Mutating a minibinder against an HTH LysR-type domain protein

The target, an HTH LysR-type domain-containing protein from Alphaproteobacteria: MATLSIRIDLGQDNRVGPGKVQLLEMIAEHGSISAAGRALGMSYRRAWMLVEAMNTGFGQPVVESQIGGKAGGGARLSAFGTDVIAHYRAIERAAEKAAAPFLARLAPQRTEAGALDPAEDPRPPDERGSNAPYAASERST

The starting binder, a 77-residue minibinder: SGPMVMRIRIIKNGVTIDIEVHQDEPIREEQVEELLKSLDGWRIDEKFDPETNILTLYLKNDDEEVELTLALAPEPQ

Predicted complex (target, then binder):
């Protein structure tokens, strides 16, 4: 079964892919950068640097401090950060629709009638780090 | 998972979107020929690299540009 990865180039070294968006989604779900990082198998430092890269690339905060929380700290998405997720997912859906004719011809999922499953392929956060090494066979031979 | 066999690059309204497709089955020339027959109204240019077996298709109409980069199946022995 084919696996798709979608990246959006906004220019000026501002690329948004599924990794950055998943981090924002996990921050919204878990209420902290450190918990989001653990859910994705990344260090707090790396998660923080990805948030700062997004703040710099967009020119405004995607994450805000949550003051007065139960544990004395935390994080939540800014309104802009929520919009980034929504726009990325909308673009992702439109791109899949635009790519459908090419996918149907070049990467068809030929299965028996009724084999399509709306509970689609799960993509747990930790599978991103298991991207298979390149098959260099077409270059080496 | 599997190797990347296709990249679909869509350029529209100043935005570039790359869709990478990973699967075990390489792209067959017959699939490409059938795709090309179905593309009415597109301007089509091709570039083939025989060292890598990579075919690049440059597709353009009034509204958008699509670049397909395809890893083709090697010729059978």

The site consists of a strand near the target's N-terminus and a neighbouring helix. The binder's second strand pairs with the target strand through backbone hydrogen bonds to Thr3, Ser5, Arg7 and Asp9, while binder side chains meet the helix between target Ile91 and Leu106. All structures and binding changes here are computed, and none is confirmed by measurement.

Every mutation is in the binder. Each variant is built on the current lead, initially the starting binder, and compared with it.

What would you expect I8F, D18E and I19T together to do to predicted binding?

Result: Probably weaken it greatly, and no reliable complex emerges. In the lead, binder Ile8 on the first strand rests against target Phe102 and Leu103. On the second, Asp18 forms a salt bridge with target Arg15, and Ile19 meets target Leu4, Ile6 and Ala95. Crowding by phenylalanine or a polar threonine in this greasy patch could each be responsible.

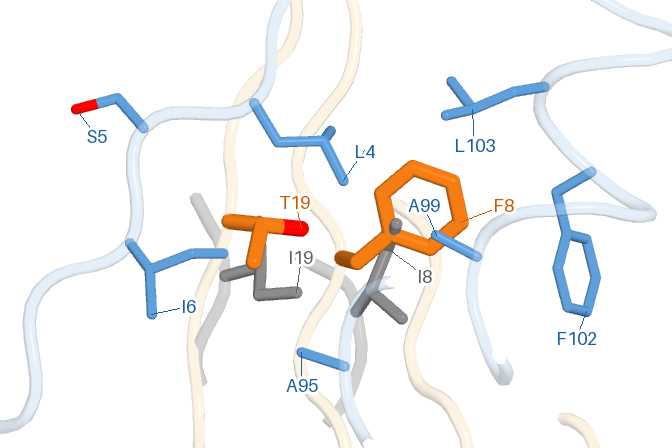
I19T and I8F near target Leu4, Ile6, Ala95 and Phe102, with old side chains gray, new ones orange and target residues blue. Dashes in these pictures mark polar contacts in a single prediction; the text follows the consensus of the predictions, so the two can differ.

Are I8R, I10V and V66A bad news for modelled binding?

Result: Yes, it suffers badly, leaving the binder's placement uncertain. Arginine brings a charge to the nonpolar spot beside target Phe102. Alanine shortens binder Val66, which meets the same ring from the fifth strand, and valine trims Ile10, already only grazing target Ala95 and Ala98. Burying a charge is a plausible cost.

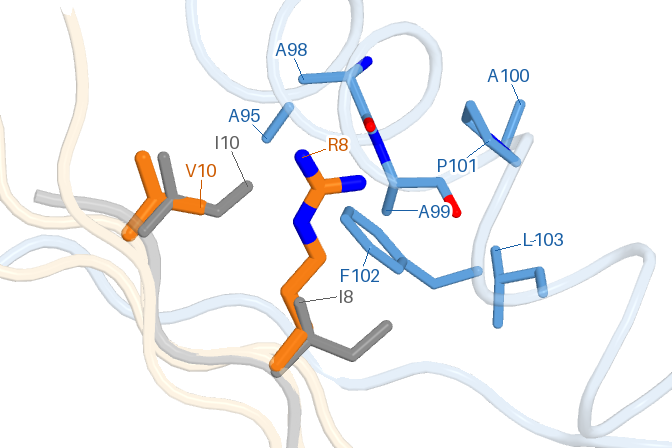
I8R and I10V laid onto the lead's pose, near target Ala95, Ala98, Phe102 and Leu103.

Is the binder predicted to be worse than the current lead after D18E, I19P and V21A?

Result: Yes, far worse, with no dependable binding geometry. All three lie in the pairing strand. Proline lacks a backbone NH and fits poorly in a sheet, so it may distort the stretch where binder Asp18 and Glu20 bond to target Arg7 and Ser5.

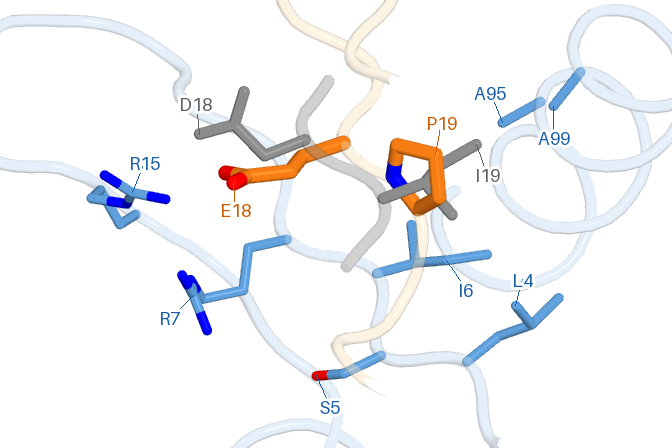
I19P and D18E laid onto the lead's pose, beside target Leu4, Ser5, Ile6 and Arg7.

Should the variant with V5I, E20D and E29Q be considered a predicted downgrade?

Result: No, a large upgrade, and it becomes the current lead. Binder Asp20 keeps the backbone bond to target Ser5 but lacks the salt bridge Glu20 made with target Arg7. Positions 5, on the first strand, and 29, in the helix, have no lasting target contact before or after, and binder Arg7 now lies near the like-charged target Arg7. These contacts do not explain the gain.

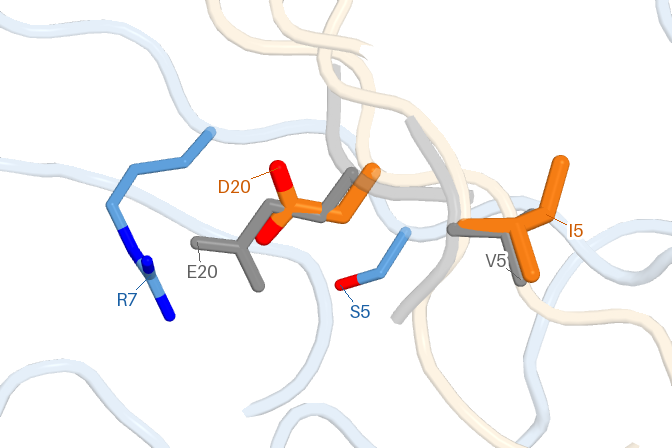
E20D and V5I, with target Ser5 and Arg7.

Are S1K, I10L and H22Q together affinity-enhancing, affinity-reducing or affinity-neutral in the model?

Result: Affinity-enhancing, by prediction, and all three carry forward. Binder Lys1 brushes target Thr3 much as serine did, Leu10 meets target Ala95 as isoleucine did, and Gln22 preserves the backbone bond to target Thr3. With so little changed, the source of the improvement is unclear.

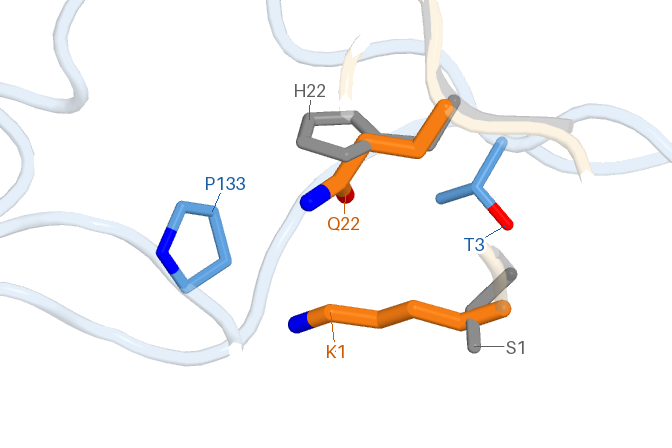
H22Q and S1K near target Thr3 and Pro133, with the old binder laid onto the new pose.

What should I17R, D20E and Q31V do to predicted binding, if anything?

Result: Probably weaken it sharply, and the complex cannot be placed with confidence. Arginine replaces binder Ile17, which lies against the nonpolar target Ile8 and Ile91. Valine cannot reproduce the side-chain hydrogen bond from the binder's helical Gln31 to the backbone of target Arg105. Glutamate lengthens Asp20, which in this lead does reach target Arg7. The first two look the likelier costs.

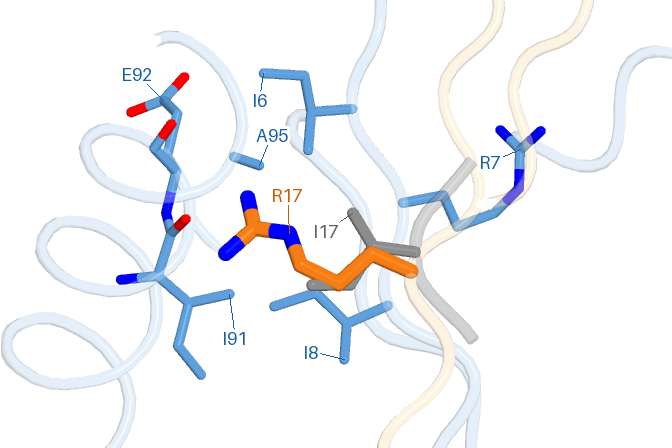
I17R laid onto the lead's pose, among target Ile6, Ile8, Ile91 and Ala95.

Do M6Y, I27L and L68E spell trouble for modelled binding?

Result: Yes, serious trouble, with no trustworthy complex. Binder Met6 on the first strand and, more faintly, loop residue Ile27 touch target Leu106, while Leu68 on the fifth strand contacts target Phe102. Glutamate probably suits that aromatic neighbour poorly, and tyrosine may be too rigid to replace methionine.

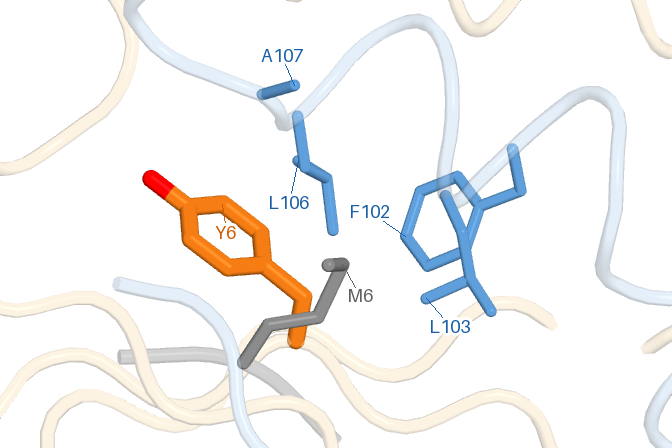
M6Y near target Phe102, Leu103, Leu106 and Ala107.

Does the model make this a poorer binder after D20R, I27M and L70A?

Result: Yes, much poorer, and its position is unresolved. Arginine at binder position 20 turns an attraction to target Arg7 into a likely repulsion. Alanine removes most of the fifth-strand Leu70 side chain that covers target Leu106, and methionine alters a marginal contact with that same residue. Charge and lost packing may both matter.

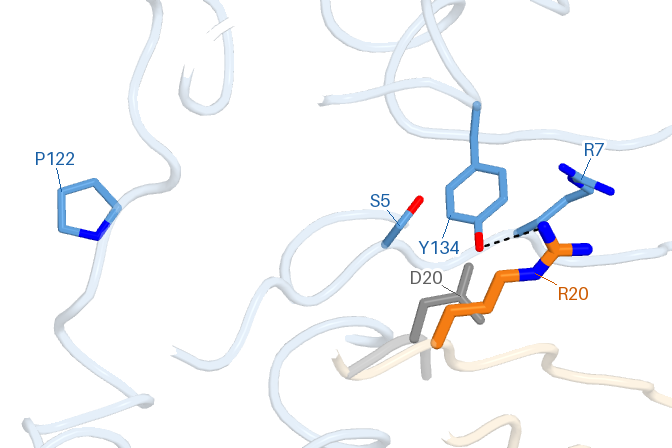
D20R with target Ser5, Arg7, Pro122 and Tyr134.

Would the variant carrying L10F, I19V and K37R count as a predicted step down?

Result: No, a step up, and it is the new lead. Binder Phe10 lies over target Ala98 and Ala99, where leucine met Ala95. Val19 keeps target Leu4 and Ala95, giving up Ile6 and gaining Ala99. Arg37 in the helix, like the lysine before it, stays clear of the target. Small alanines leave room for a ring, and the larger and smaller replacements may complement each other, though neither is tested alone.

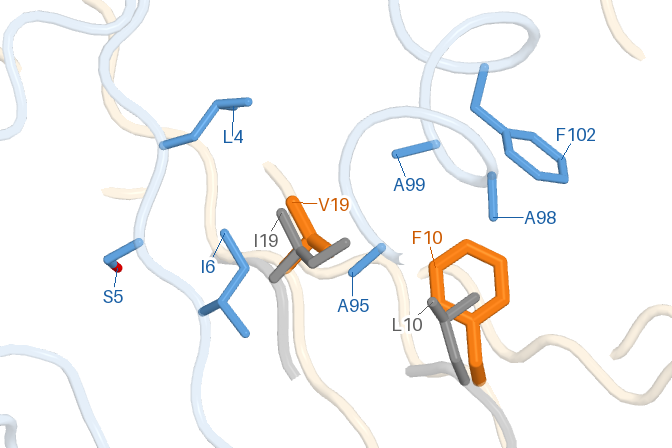
I19V and L10F against target Leu4, Ile6, Ala95, Ala98 and Ala99.

How would you classify V19I, D20E and Q22H by their predicted effect on affinity?

Result: Strongly affinity-reducing in the model, although all three restore starting residues. Binder Ile19 trades target Ala99 for Ile6. Glu20 adds a hydrogen bond to target Ser5 and a salt bridge with target Arg7, and His22 keeps the backbone pairing. However, the binder shifts, separating its Ile8 from target Ala99 and its Ile54 from target Tyr134. The added polar contacts apparently cannot make up for the altered fit.

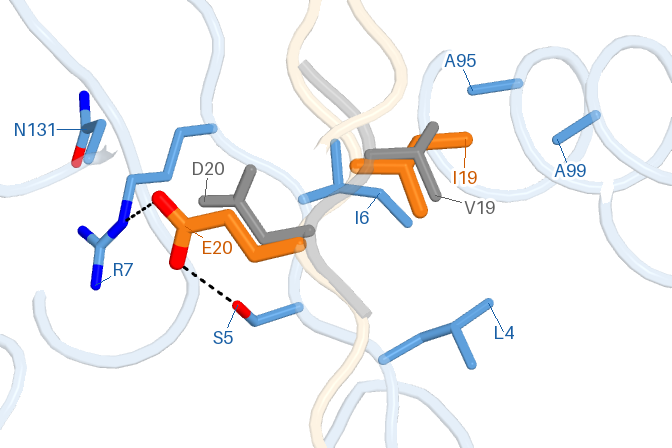
D20E and V19I near target Ser5, Ile6, Arg7 and Ala99.

What do you expect from I8F, L35N and Y58F for computed binding strength?

Result: Probably a large drop. Binder Phe8 reaches the same target residues as isoleucine, and position 58 stays off the interface. In the helix, Asn35 bonds to the backbone of target Arg105 but gives up leucine's contacts with target Phe102 and Leu106. The binder moves, and its Gln31 loses its own bond to that arginine. Exchanging nonpolar cover for a hydrogen bond seems a poor trade here.

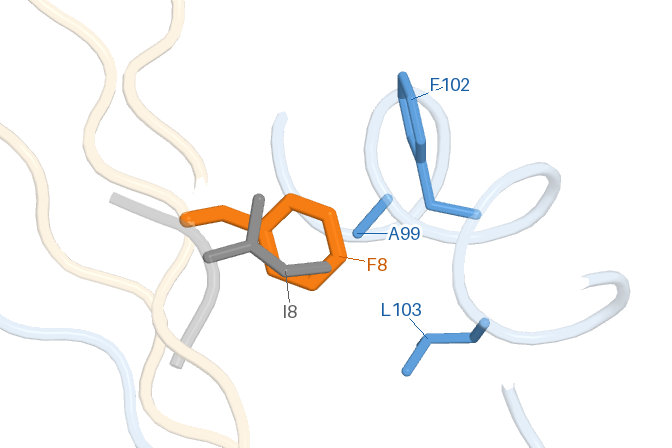
I8F beside target Ala99, Phe102 and Leu103.

Is the combination of K1D, V21A and A71P bad news for predicted binding?

Result: Yes, it suffers. Binder Val21 sits against target Leu4 and Leu103, which alanine only skims. Asp1 loses lysine's faint contacts, and position 71 has none either way. The binder also slides, losing contact with target Ala2 and Tyr134. A gap left at position 21 is a reasonable suspect.

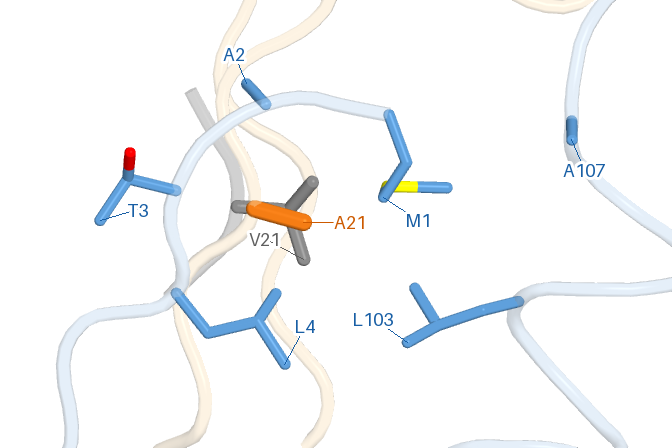
V21A near target Thr3, Leu4, Leu103 and Ala107.

Is modelled binding worse than the current lead's after L35F, Y58F and L68G?

Result: Yes, far worse, and no convincing arrangement is found. Binder Leu35 and Leu68 both help surround target Phe102, whereas Tyr58 does not engage the target. Phenylalanine at 35 may crowd the site, while glycine at 68 removes a side chain and could loosen the binder's sheet.

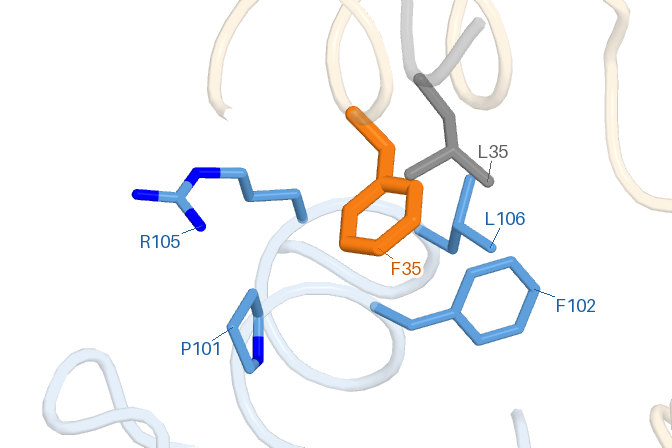
L35F near target Pro101, Phe102, Arg105 and Leu106.

Should we regard the variant with I8V, D18N and Q31L as a predicted downgrade?

Result: Yes, a large one. The shorter binder Val8 no longer reaches target Leu103. Leu31 finds target Leu106 and Pro108 but forfeits the hydrogen bond to target Arg105, while Asn18 maintains the strand pairing. The binder shifts and its Ile54 leaves target Tyr134, so the new contacts seem not to replace the old.

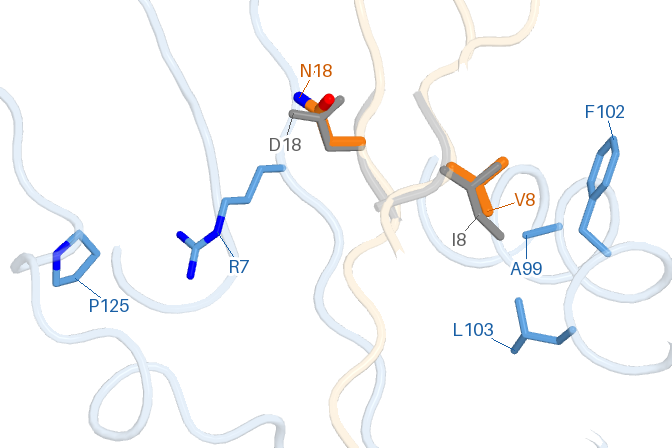
I8V and D18N with target Arg7, Ala99, Phe102 and Leu103.

Do D20Y, L35A and K47R enhance predicted affinity, reduce it or leave it unchanged?

Result: They are predicted to reduce it. Binder Tyr20 keeps its backbone bond and leans on target Arg7, while Arg47 on the third strand loses a faint contact with target Gly129. Ala35 still meets target Arg105 and Leu106 but falls short of Phe102, and the shifted binder loses its Gln31 hydrogen bond. Thinner cover of target Phe102 may again contribute.

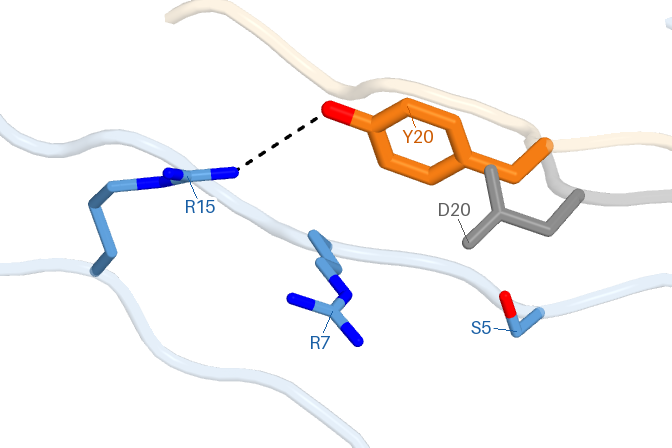
D20Y beside target Ser5, Arg7 and Arg15.

How would you expect M6E, D18T and L59I to affect modelled binding?

Result: Probably weaken it severely, leaving no credible bound structure. Glutamate puts a charge where binder Met6 meets target Leu106, a likely mismatch. Isoleucine reshapes fourth-strand Leu59 beside target Phe102. Threonine could in principle keep the backbone bond from binder position 18 to target Arg7.

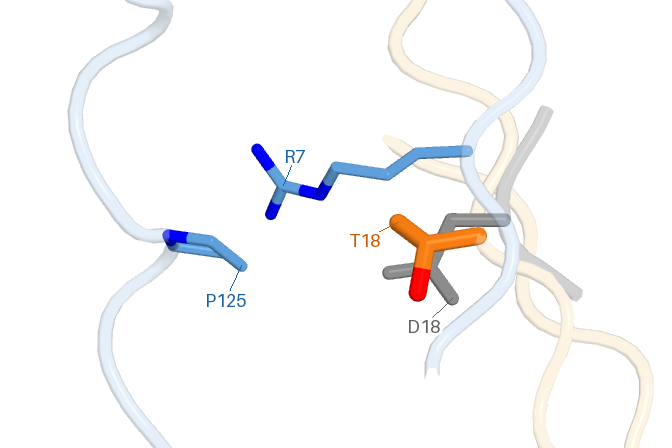
D18T laid onto the lead's pose, with target Arg7 and Pro125.

Does predicted binding suffer with R7A, I8M and Q31M?

Result: Yes, heavily. Alanine removes the like-charge encounter between binder Arg7 and target Arg7, and binder Met8 retains isoleucine's partners. But Met31 loses the hydrogen bond to target Arg105, and binder Val19 moves off target Ala95 and Ala99. Any relief from repulsion appears to be outweighed.

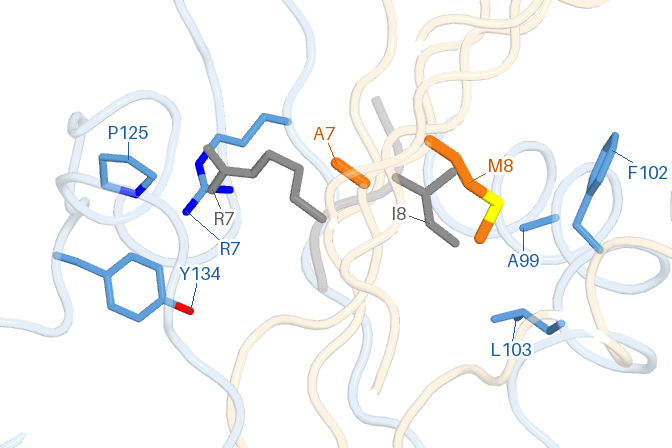
I8M and R7A near target Arg7, Ala99, Phe102 and Leu103.

Is this expected to be a weaker binder than the current lead after M6Q, D49Q and T69S?

Result: Yes, much weaker. Binder Gln6 loses methionine's contact with target Leu106, and Gln49 on the third strand loses a slight one with target Asn131. Ser69 on the fifth strand no longer meets target Tyr134, nor does binder Ile54 once the complex shifts. Lost nonpolar contact in two regions plausibly explains the fall.

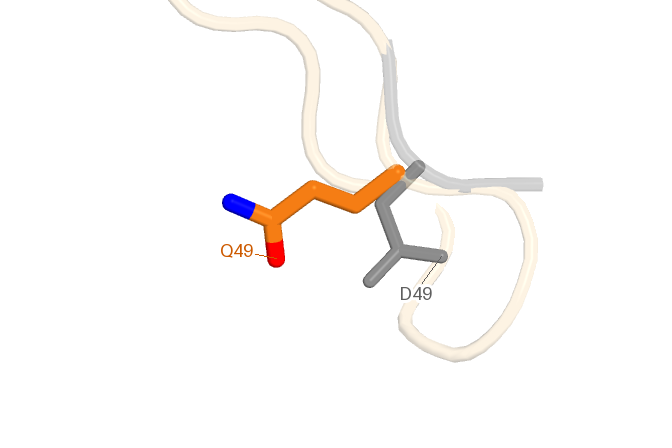
D49Q, with the old binder laid onto the new pose and no target residue close enough to draw.

Does the model rate the variant with I17Y, V21L and D49N as a downgrade?

Result: Yes, a steep downgrade. Binder Tyr17 keeps target Ile8 but loses Ile91, and Leu21 keeps target Leu4 but loses Leu103. Asn49 drops the faint contact with target Asn131, and the repositioned binder loses its Gln31 hydrogen bond. Both enlarged side chains give up the target helix, suggesting that they fit the space beside it poorly.

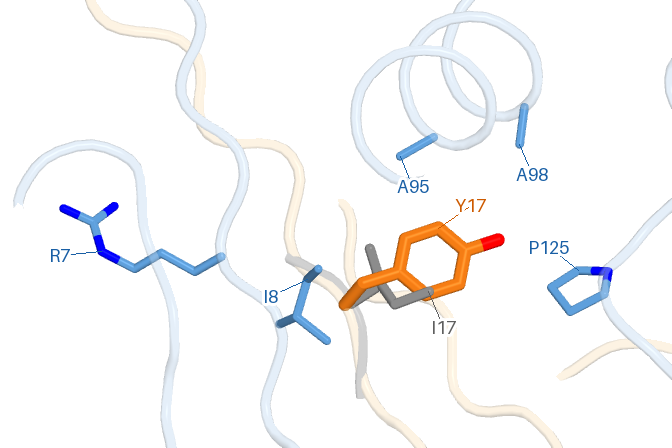
I17Y near target Arg7, Ile8, Ala95 and Ala98, with the old binder laid onto the new pose.

The best design overall is the lead produced by L10F, I19V and K37R, which also carries V5I, E20D, E29Q, S1K and H22Q. It is predicted to bind far better than the starting binder, with a confidently modelled interface.

Its sequence: KGPMIMRIRFIKNGVTIDVDVQQDEPIRQEQVEELLRSLDGWRIDEKFDPETNILTLYLKNDDEEVELTLALAPEPQ

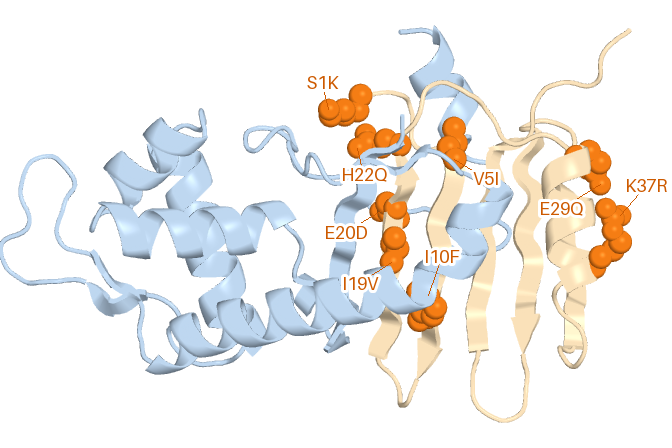
The whole final complex, with the target pale blue, the binder pale orange and side chains that differ from the start as orange spheres.

What does this target want from a binder? Because mutations always come in groups, preferences at single positions are inferences. The predictions favor an unbroken strand, with binder positions 16, 18, 20 and 22 pairing with target Asp9, Arg7, Ser5 and Thr3. Between them they favor compact, branched nonpolar side chains: Ile17, Val19 and Val21, with Phe10 alongside over the target's helical alanines. Asp20 serves without a lasting salt bridge.

They also favor a close nonpolar fit around target Phe102, Leu103 and Leu106, supplied by binder Met6, Ile8, Leu35, Leu59, Val66, Leu68 and Leu70. At the edges, binder Gln31 and Ser38 offer hydrogen bonds to target Arg105, while binder Ile54 and Thr69 rest against target Tyr134.

The changes to avoid, by these predictions, are proline in the pairing strand, charged or polar residues at the nonpolar positions, resizing binder Ile8, Val21 or Leu35, and replacing Gln31 with a side chain that cannot make its hydrogen bond.